Engineer: A tryptophan, the bulkiest of side chains, sits among the helices of the site on our target, a CID domain-containing protein from Pentapetalae. The binder is a 76-residue minibinder.

Target sequence: MNSVFSEEILADKLSKLNSTQQCIETLSHWCIFHRSKAEMVVTTWEKQFHKSEMTQKVPLLYLANDILQNSKRKGNEFVAEFWKVLPEALKNINQEGDDCGKNIVSRLGN

Starting binder: MEFNYFLRMEKVEGEEARAAKELFLIFFIRAGLAKNKKQFEEIKKEAKEDVEGMSEEIRKIMYDAIEEFEKRFENQ

Predicted complex (target, then binder):
């Protein structure tokens, strides 16, 4: 796994991400291989998430979940970085997806 | 909107804190993606199992968060 790593390469891969298990797992493993740059990975993920439509946000959440589940034996770099960004991302998806059902925001509190 | 459960979990210290935060993030992602009560019930069961061996403090935070999310699926 001596692949080239940059913000531009990651952003491109994120923009092409779909919800298939193979697509999610492949990118997840690549991100975890580059865990020394977890801040860049998660910051790039955050940027992509907020500029994406709902249909593209769902695969990004599957990716975050896979990275978190599969990186725990390799350190806590991703937990620390996702802790900074996931609460707002999840709040955002509630508000944008809530046009037909409005219960999620009121149930998470003030 | 506030995610006060994240603030409570952020204050948790000790050997289990990292694992608890990870389980908490996973719970919130899965619960946020759940489309109905049936899916949420499976997520709830797994979240309770994941924290069963952890401290009372961690278990209480998770159970309170589960109870709050469960309200979303009332009348489904």
């Amino acid at each position: 796994m001596n692949s080239v790593f940059s913000e531009e390469i990651l952003a491109d891969k994120l923009s092409k991400l779909n919800s298939t298990q193979q697509c999610i797992e492949t990118l997840s493993h690549w991100c975890i291989f580059h865990r020394s740059k977890a801040e860049m990975v998660v910051t790039t993920w955050e940027k992509q998430f907020h500029k994406s439509e709902m249909t593209q946000k769902v695969p990004l959440l599957y990716l975050a979940n896979d990275i978190l589940q599969n990186s725990k034996r390799k350190g806590n770099e991703f937990v620390a970085e996702f802790w900074k960004v996931l609460p707002e991302a999840l709040k955002n998806i509630n508000q944008e997806g809530d046009d037909c059902g409005k219960n999620i925001v009121s149930r998470l509190g003030n | 909107m506030e995610f006060n459960y994240f603030l409570r979990m952020e204050k948790v210290e000790g050997e289990e804190a990292r694992a608890a935060k990870e389980l908490f993030l996973i719970f919130f992602i899965r619960a946020g993606l759940a489309k109905n009560k049936k899916q949420f019930e499976e997520i709830k069961k797994e979240a309770k199992e994941d924290v069963e061996g952890m401290s009372e403090e961690i278990r209480k935070i998770m159970y309170d968060a589960i109870e709050e999310f469960e309200k979303r699926f009332e009348n489904q």

Analyst: That is target Trp83, which meets the binder's first two helices. All structures and binding effects here are inferred by computation, not observed. Each design is compared with the reference, the best binder so far.

Engineer: Would glutamate 68 to glycine make the binder better?

Analyst: Probably not; predicted binding looks unchanged, so the start remains the reference. Neither residue makes lasting contact with the target from this spot in helix 4.

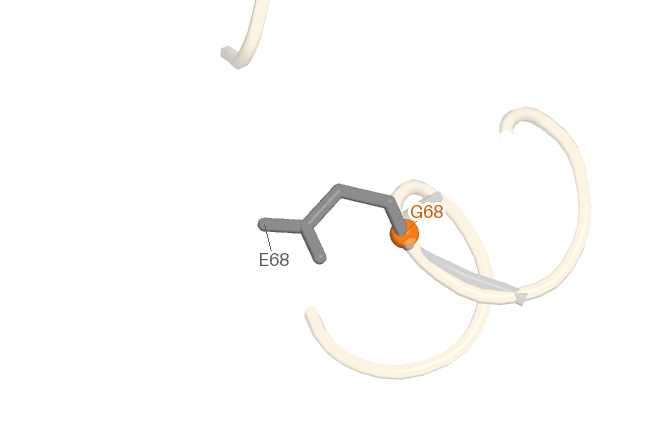
Glutamate 68 to glycine, with the old binder laid onto the new pose; close-ups show old side chains gray, new ones orange and target residues blue, though none is near enough here. Here and below, any dashes link polar atoms that lie close in one sampled model; the text counts only contacts that most of the models share.

Engineer: Is binding up, down or flat after isoleucine 26 to threonine?

Analyst: Up, by prediction, and this becomes the reference. Both residues lie against target Leu68 and Gln69 from helix 2, but the pose shifts. A smaller side chain may settle more easily there.

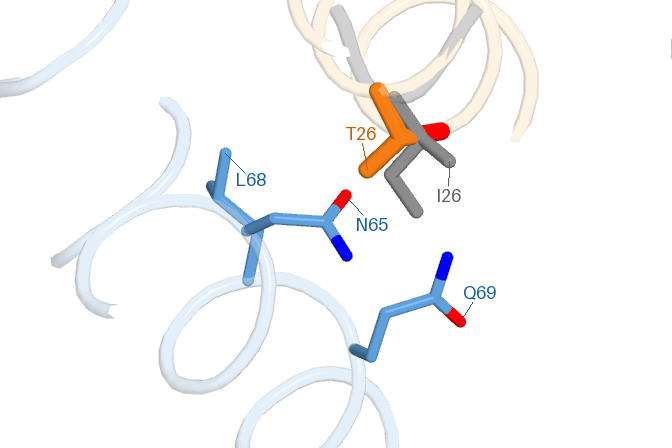
Isoleucine 26 to threonine, with target Asn65, Leu68 and Gln69.

Engineer: Gain, loss or no change from phenylalanine 28 to isoleucine?

Analyst: A large predicted loss. Either helix 2 residue only grazes target Leu90, so direct contact explains little. The binder moves and its Thr26 leaves target Leu68, suggesting an indirect effect on how the helix sits.

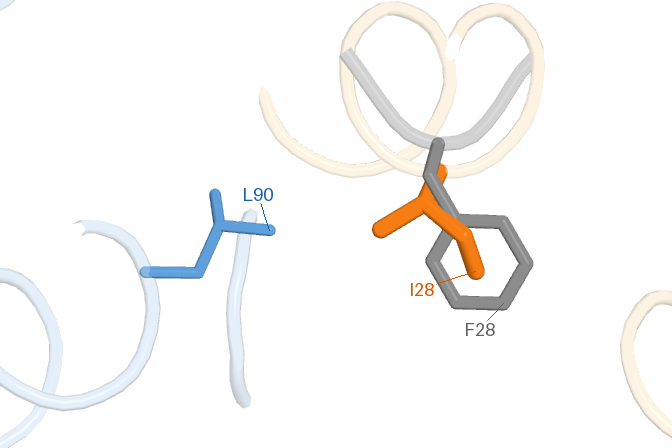
Phenylalanine 28 to isoleucine, with target Leu90.

Engineer: Is isoleucine 29 to valine worth synthesizing for tighter binding?

Analyst: No, it is predicted to bind far worse. From helix 2, isoleucine reaches target Leu61, Ala64, Asn65 and Leu86. Valine, one carbon shorter, gives up Ala64 and Leu86, probably leaving this pocket underfilled. Binder Thr26 also loses target Leu68.

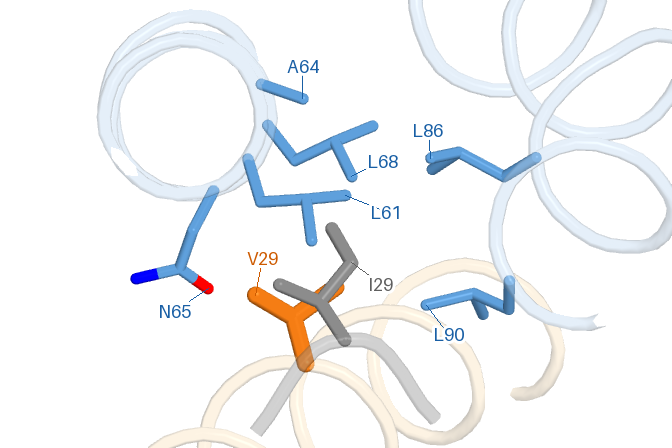
Isoleucine 29 to valine, with target Leu61, Ala64, Asn65 and Leu86.

Engineer: Which way does affinity move with phenylalanine 3 to isoleucine plus lysine 21 to arginine?

Analyst: Steeply downward, as modelled. In the binder's opening loop, Phe3 rests on target Pro87, whereas isoleucine only brushes Pro87 and Lys91. Position 21, in helix 2, keeps target Trp83. Binder Thr26 gains a hydrogen bond to target Gln69 but loses Leu68. The missing ring may matter, though neither mutation is isolated.

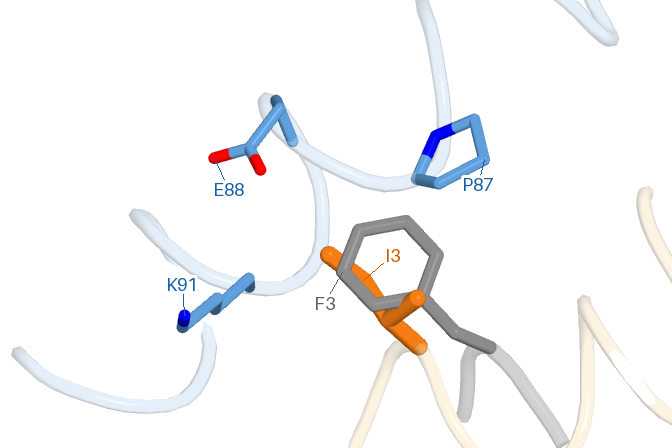
Phenylalanine 3 to isoleucine, with target Pro87, Glu88 and Lys91.

Engineer: Would leucine 25 to phenylalanine improve the binder?

Analyst: Probably not; computed binding is far worse. This helix 2 leucine nestles among target Leu68, Phe82, Trp83 and Leu86. With phenylalanine, the binder cannot be placed reliably. The ring may be too bulky for that hydrophobic hollow.

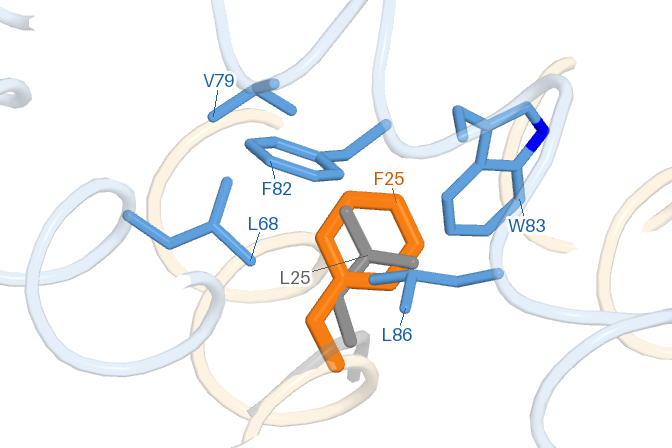
Leucine 25 to phenylalanine, with target Leu68, Phe82, Trp83 and Leu86.

Engineer: Up, down or flat after glutamate 10 to methionine?

Analyst: Far down, in the prediction. Glu10 in binder helix 1 leans on target Trp83, while the mutant has no trustworthy pose to interpret. Losing the charge may matter, but the cause is unclear.

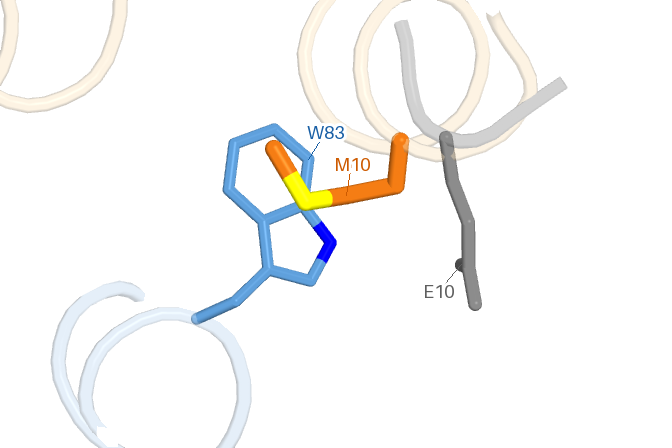
Glutamate 10 to methionine, laid onto the earlier design's pose, with target Trp83.

Engineer: Gain, loss or no change from glutamate 10 to proline?

Analyst: A large computed loss. Position 10 lets go of target Trp83, and the pose shifts. Binder Phe6 loses target Trp83 and Pro87, although binder Leu7 picks up the latter. Proline lacks a backbone amide hydrogen and may distort helix 1, though methionine's result suggests that removing glutamate is itself costly.

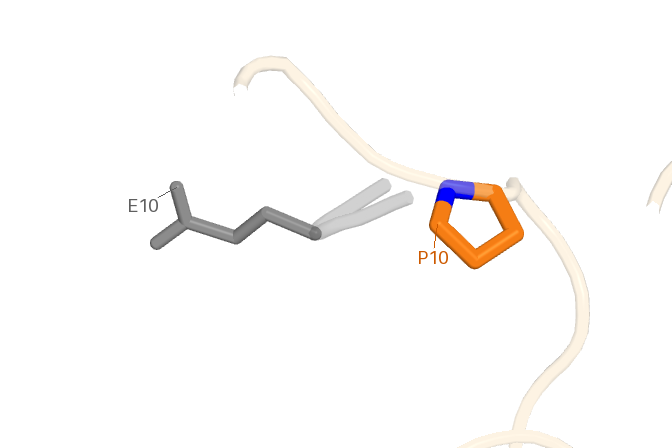
Glutamate 10 to proline, with the old binder laid onto the new pose and no target residue near enough to draw.

Engineer: Is leucine 25 to proline with phenylalanine 28 to methionine worth making for tighter binding?

Analyst: Probably not; predicted binding is about the same. Pro25 retains only target Trp83, and Met28 skims target Leu90 as the ring does. In a shifted pose, binder Arg18 and Glu22 lose target Asn76 and Val79 respectively. Meanwhile binder Phe3 and Phe6 gain target Leu90, and Phe6 also reaches target Leu86, which may compensate. Neither mutation is kept.

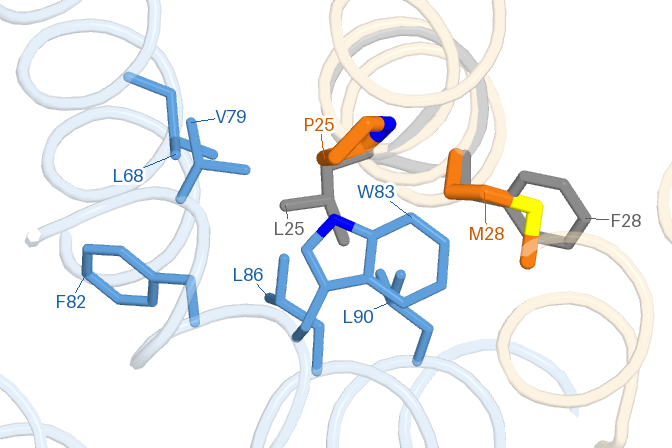
Leucine 25 to proline and phenylalanine 28 to methionine, with target Leu68, Phe82, Trp83, Leu86 and Leu90.

Engineer: Which direction does affinity take with glycine 32 to leucine?

Analyst: Sharply upward, by prediction, so Leu32 joins Thr26 in the reference. Glycine has no side chain and no stable target contact, while leucine extends from helix 2 to target Leu90, Asn94 and Ile104. Binder Phe3 and Phe28 also settle onto target Leu90, and Phe3 onto target Asn94. Leucine plausibly fills a gap in a hydrophobic cluster and steadies the helix.

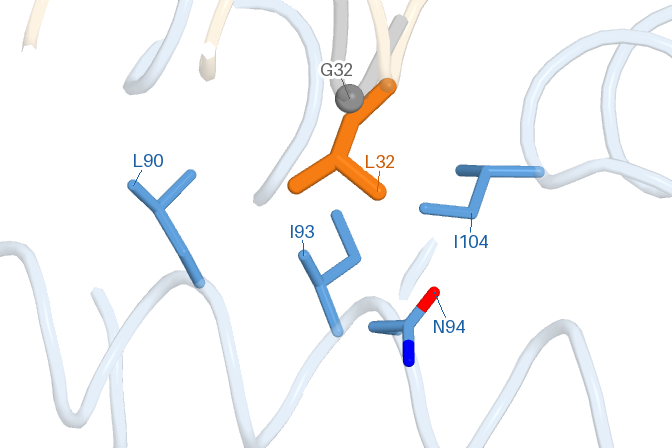
Glycine 32 to leucine, with target Leu90, Ile93, Asn94 and Ile104.

Engineer: Would isoleucine 29 to leucine make a better binder?

Analyst: Probably not; it is modelled as far worse. The side chain trades target Leu86 for Ala64. Binder Phe3 loses target Leu90 and Asn94, and binder Leu33 loses target Val58. The two side chains are isomers, so shape appears to matter here.

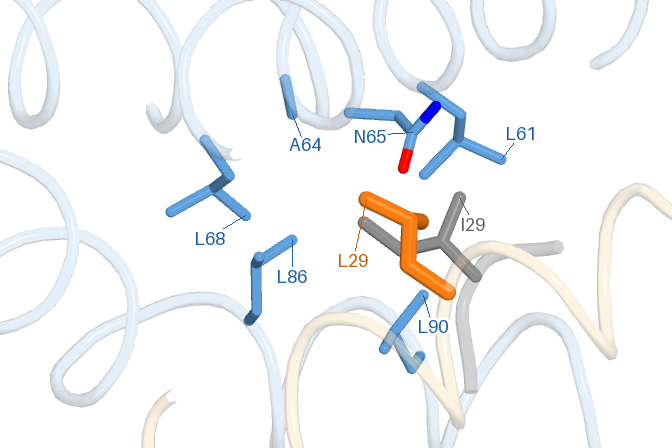
Isoleucine 29 to leucine, with target Leu61, Ala64, Asn65, Leu86 and Leu90.

Engineer: And isoleucine 29 to methionine: up, down or flat?

Analyst: Down, as computed. Methionine keeps target Asn65 and Leu86 but drops Leu61 and Leu90. Elsewhere, gains such as binder Arg30 on target Gln69 come with losses such as binder Glu10 on target Trp83. A flexible, unbranched chain seems a poorer match for the pocket.

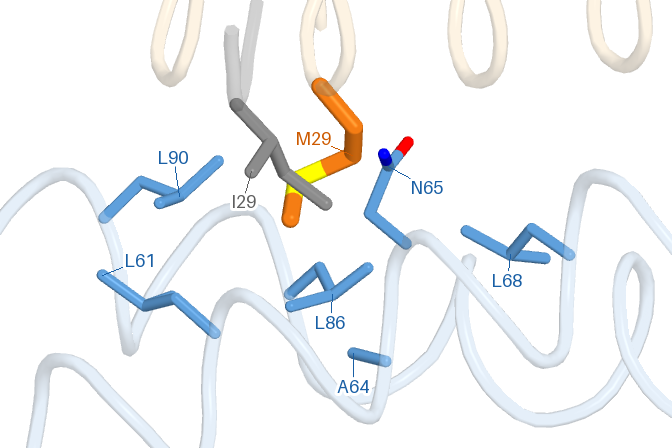
Isoleucine 29 to methionine, with target Leu61, Asn65, Leu86 and Leu90.

Engineer: Gain, loss or no change from glutamate 2 to serine plus arginine 18 to leucine?

Analyst: A predicted gain, and both enter the reference. Loop position 2 has no persistent target contact either way, and position 18 in helix 2 stays on target Asn76. Binder Glu22 gains a salt bridge with target Lys72. Removing the nearby arginine may free it to pair, but the credit cannot be assigned to either mutation.

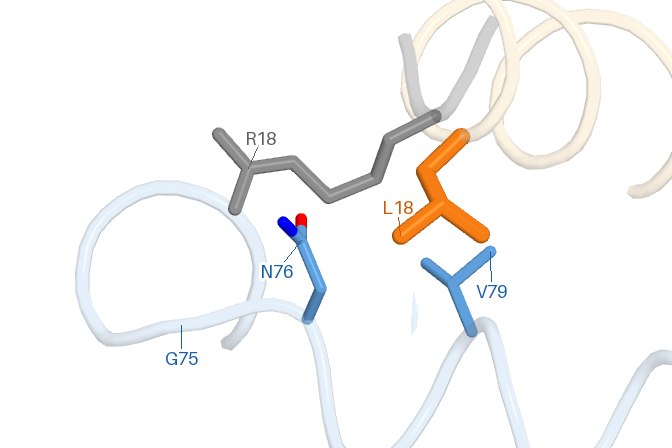
Arginine 18 to leucine, with target Gly75, Asn76 and Val79.

Engineer: If I want tighter binding, is phenylalanine 24 to leucine worth synthesizing?

Analyst: Probably not; expected binding is about level, and the reference stays. The helix 2 ring lies against target Trp83, which leucine hardly reaches, and binder Ile29 loses target Leu90. This ring appears dispensable.

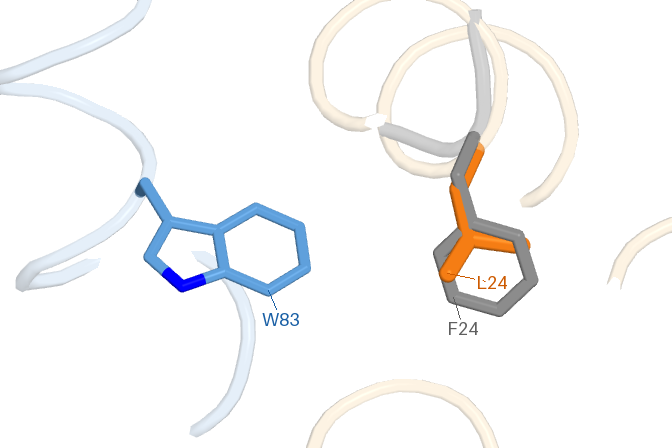
Phenylalanine 24 to leucine, with target Trp83.

Engineer: Where does affinity go with phenylalanine 3 to histidine and phenylalanine 6 to asparagine?

Analyst: Far downward, in the prediction. Binder Phe3 covers target Leu90, Lys91 and Asn94, and binder Phe6 covers target Trp83, Pro87 and Leu90. In the altered pose, histidine merely brushes target Arg107, while asparagine keeps Pro87 and meets target Leu108, hydrogen bonding to its backbone. Binder Leu32 loses target Leu90 and Asn94. Together, these polar replacements probably undo the hydrophobic cluster.

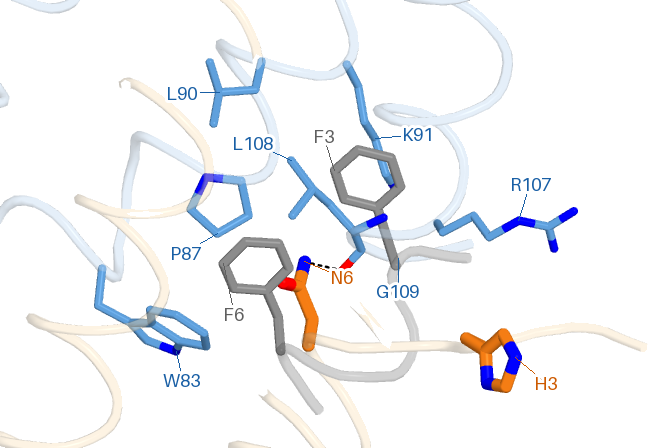
Phenylalanine 3 to histidine and phenylalanine 6 to asparagine, with target Trp83, Pro87, Leu90, Arg107 and Leu108.

Engineer: Would leucine 18 to methionine with threonine 26 to valine help?

Analyst: Probably not; modelled binding looks unchanged, so neither is kept. Methionine adds target Val79 and Ala80 to Asn76. Valine holds target Asn65 and Gln69 but loses Leu68, and binder Phe6 loses target Leu90. The mutations may be individually neutral or may cancel.

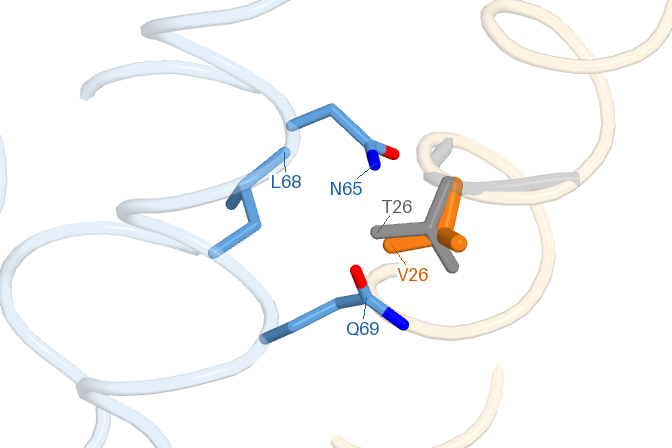
Threonine 26 to valine, with target Asn65, Leu68 and Gln69.

Engineer: Is binding up, down or flat with phenylalanine 6 to tyrosine?

Analyst: Down, by prediction. The ring keeps target Trp83 and Pro87 but loses Leu90, while binder Phe3 and Leu32 lose target Asn94. The added hydroxyl may be awkward in such nonpolar surroundings.

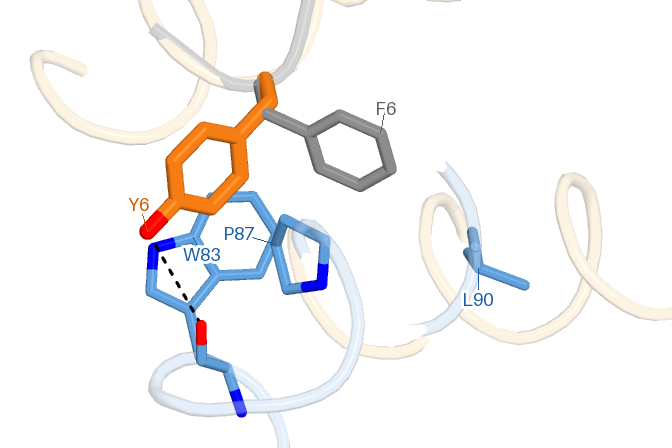
Phenylalanine 6 to tyrosine, with target Trp83, Pro87 and Leu90.

Engineer: Gain, loss or no change from lysine 21 to leucine plus glutamate 22 to lysine?

Analyst: A large predicted loss. In the reference, Lys21 lies along target Trp83, and Glu22 touches target Leu68 and Val79 while pairing with Lys72. The mutant's placement is too uncertain to read. Repulsion between the new lysine and target Lys72 is plausible, but either mutation could contribute.

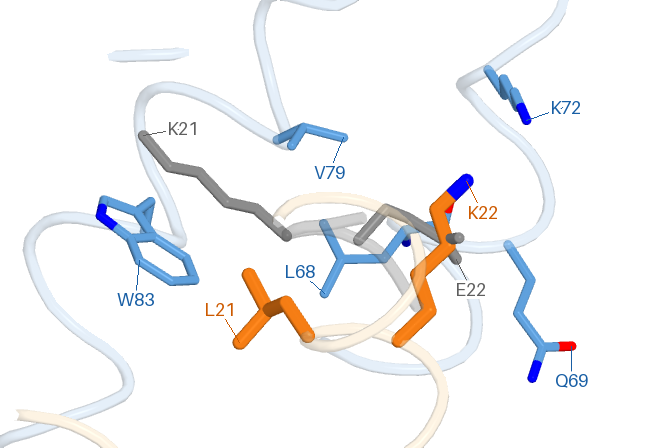
Lysine 21 to leucine and glutamate 22 to lysine, with target Leu68, Lys72, Val79 and Trp83.

Engineer: Which design is best overall?

Analyst: The one combining glutamate 2 to serine, arginine 18 to leucine, isoleucine 26 to threonine and glycine 32 to leucine. It is predicted to bind far better than the start, with a confidently modelled interface.

Its sequence: MSFNYFLRMEKVEGEEALAAKELFLTFFIRALLAKNKKQFEEIKKEAKEDVEGMSEEIRKIMYDAIEEFEKRFENQ

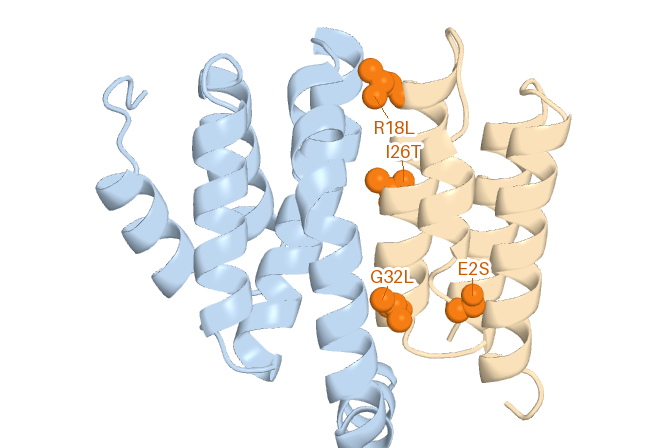
The whole final complex, with the target pale blue, the binder pale orange and side chains that differ from the start as orange spheres.

Engineer: So what does this target want from a binder?

Analyst: The predictions favor a closely fitted hydrophobic face on binder helix 2: Leu25 beside target Phe82 and Trp83, Ile29 between target Leu61 and Leu86, and Leu32 against target Leu90. Binder Phe3, Phe6 and Phe28 complete the cluster around that target leucine. At the edges, they favor a small side chain such as threonine at binder position 26, Glu10 beside target Trp83, and Glu22 opposite target Lys72.

They disfavor phenylalanine at binder position 25, isoleucine at 28, valine, leucine or methionine at 29, tyrosine at 6, and methionine or proline at 10. Replacing the ring at 3 and reversing the charge at 22 also look risky, though that evidence comes only from paired mutations.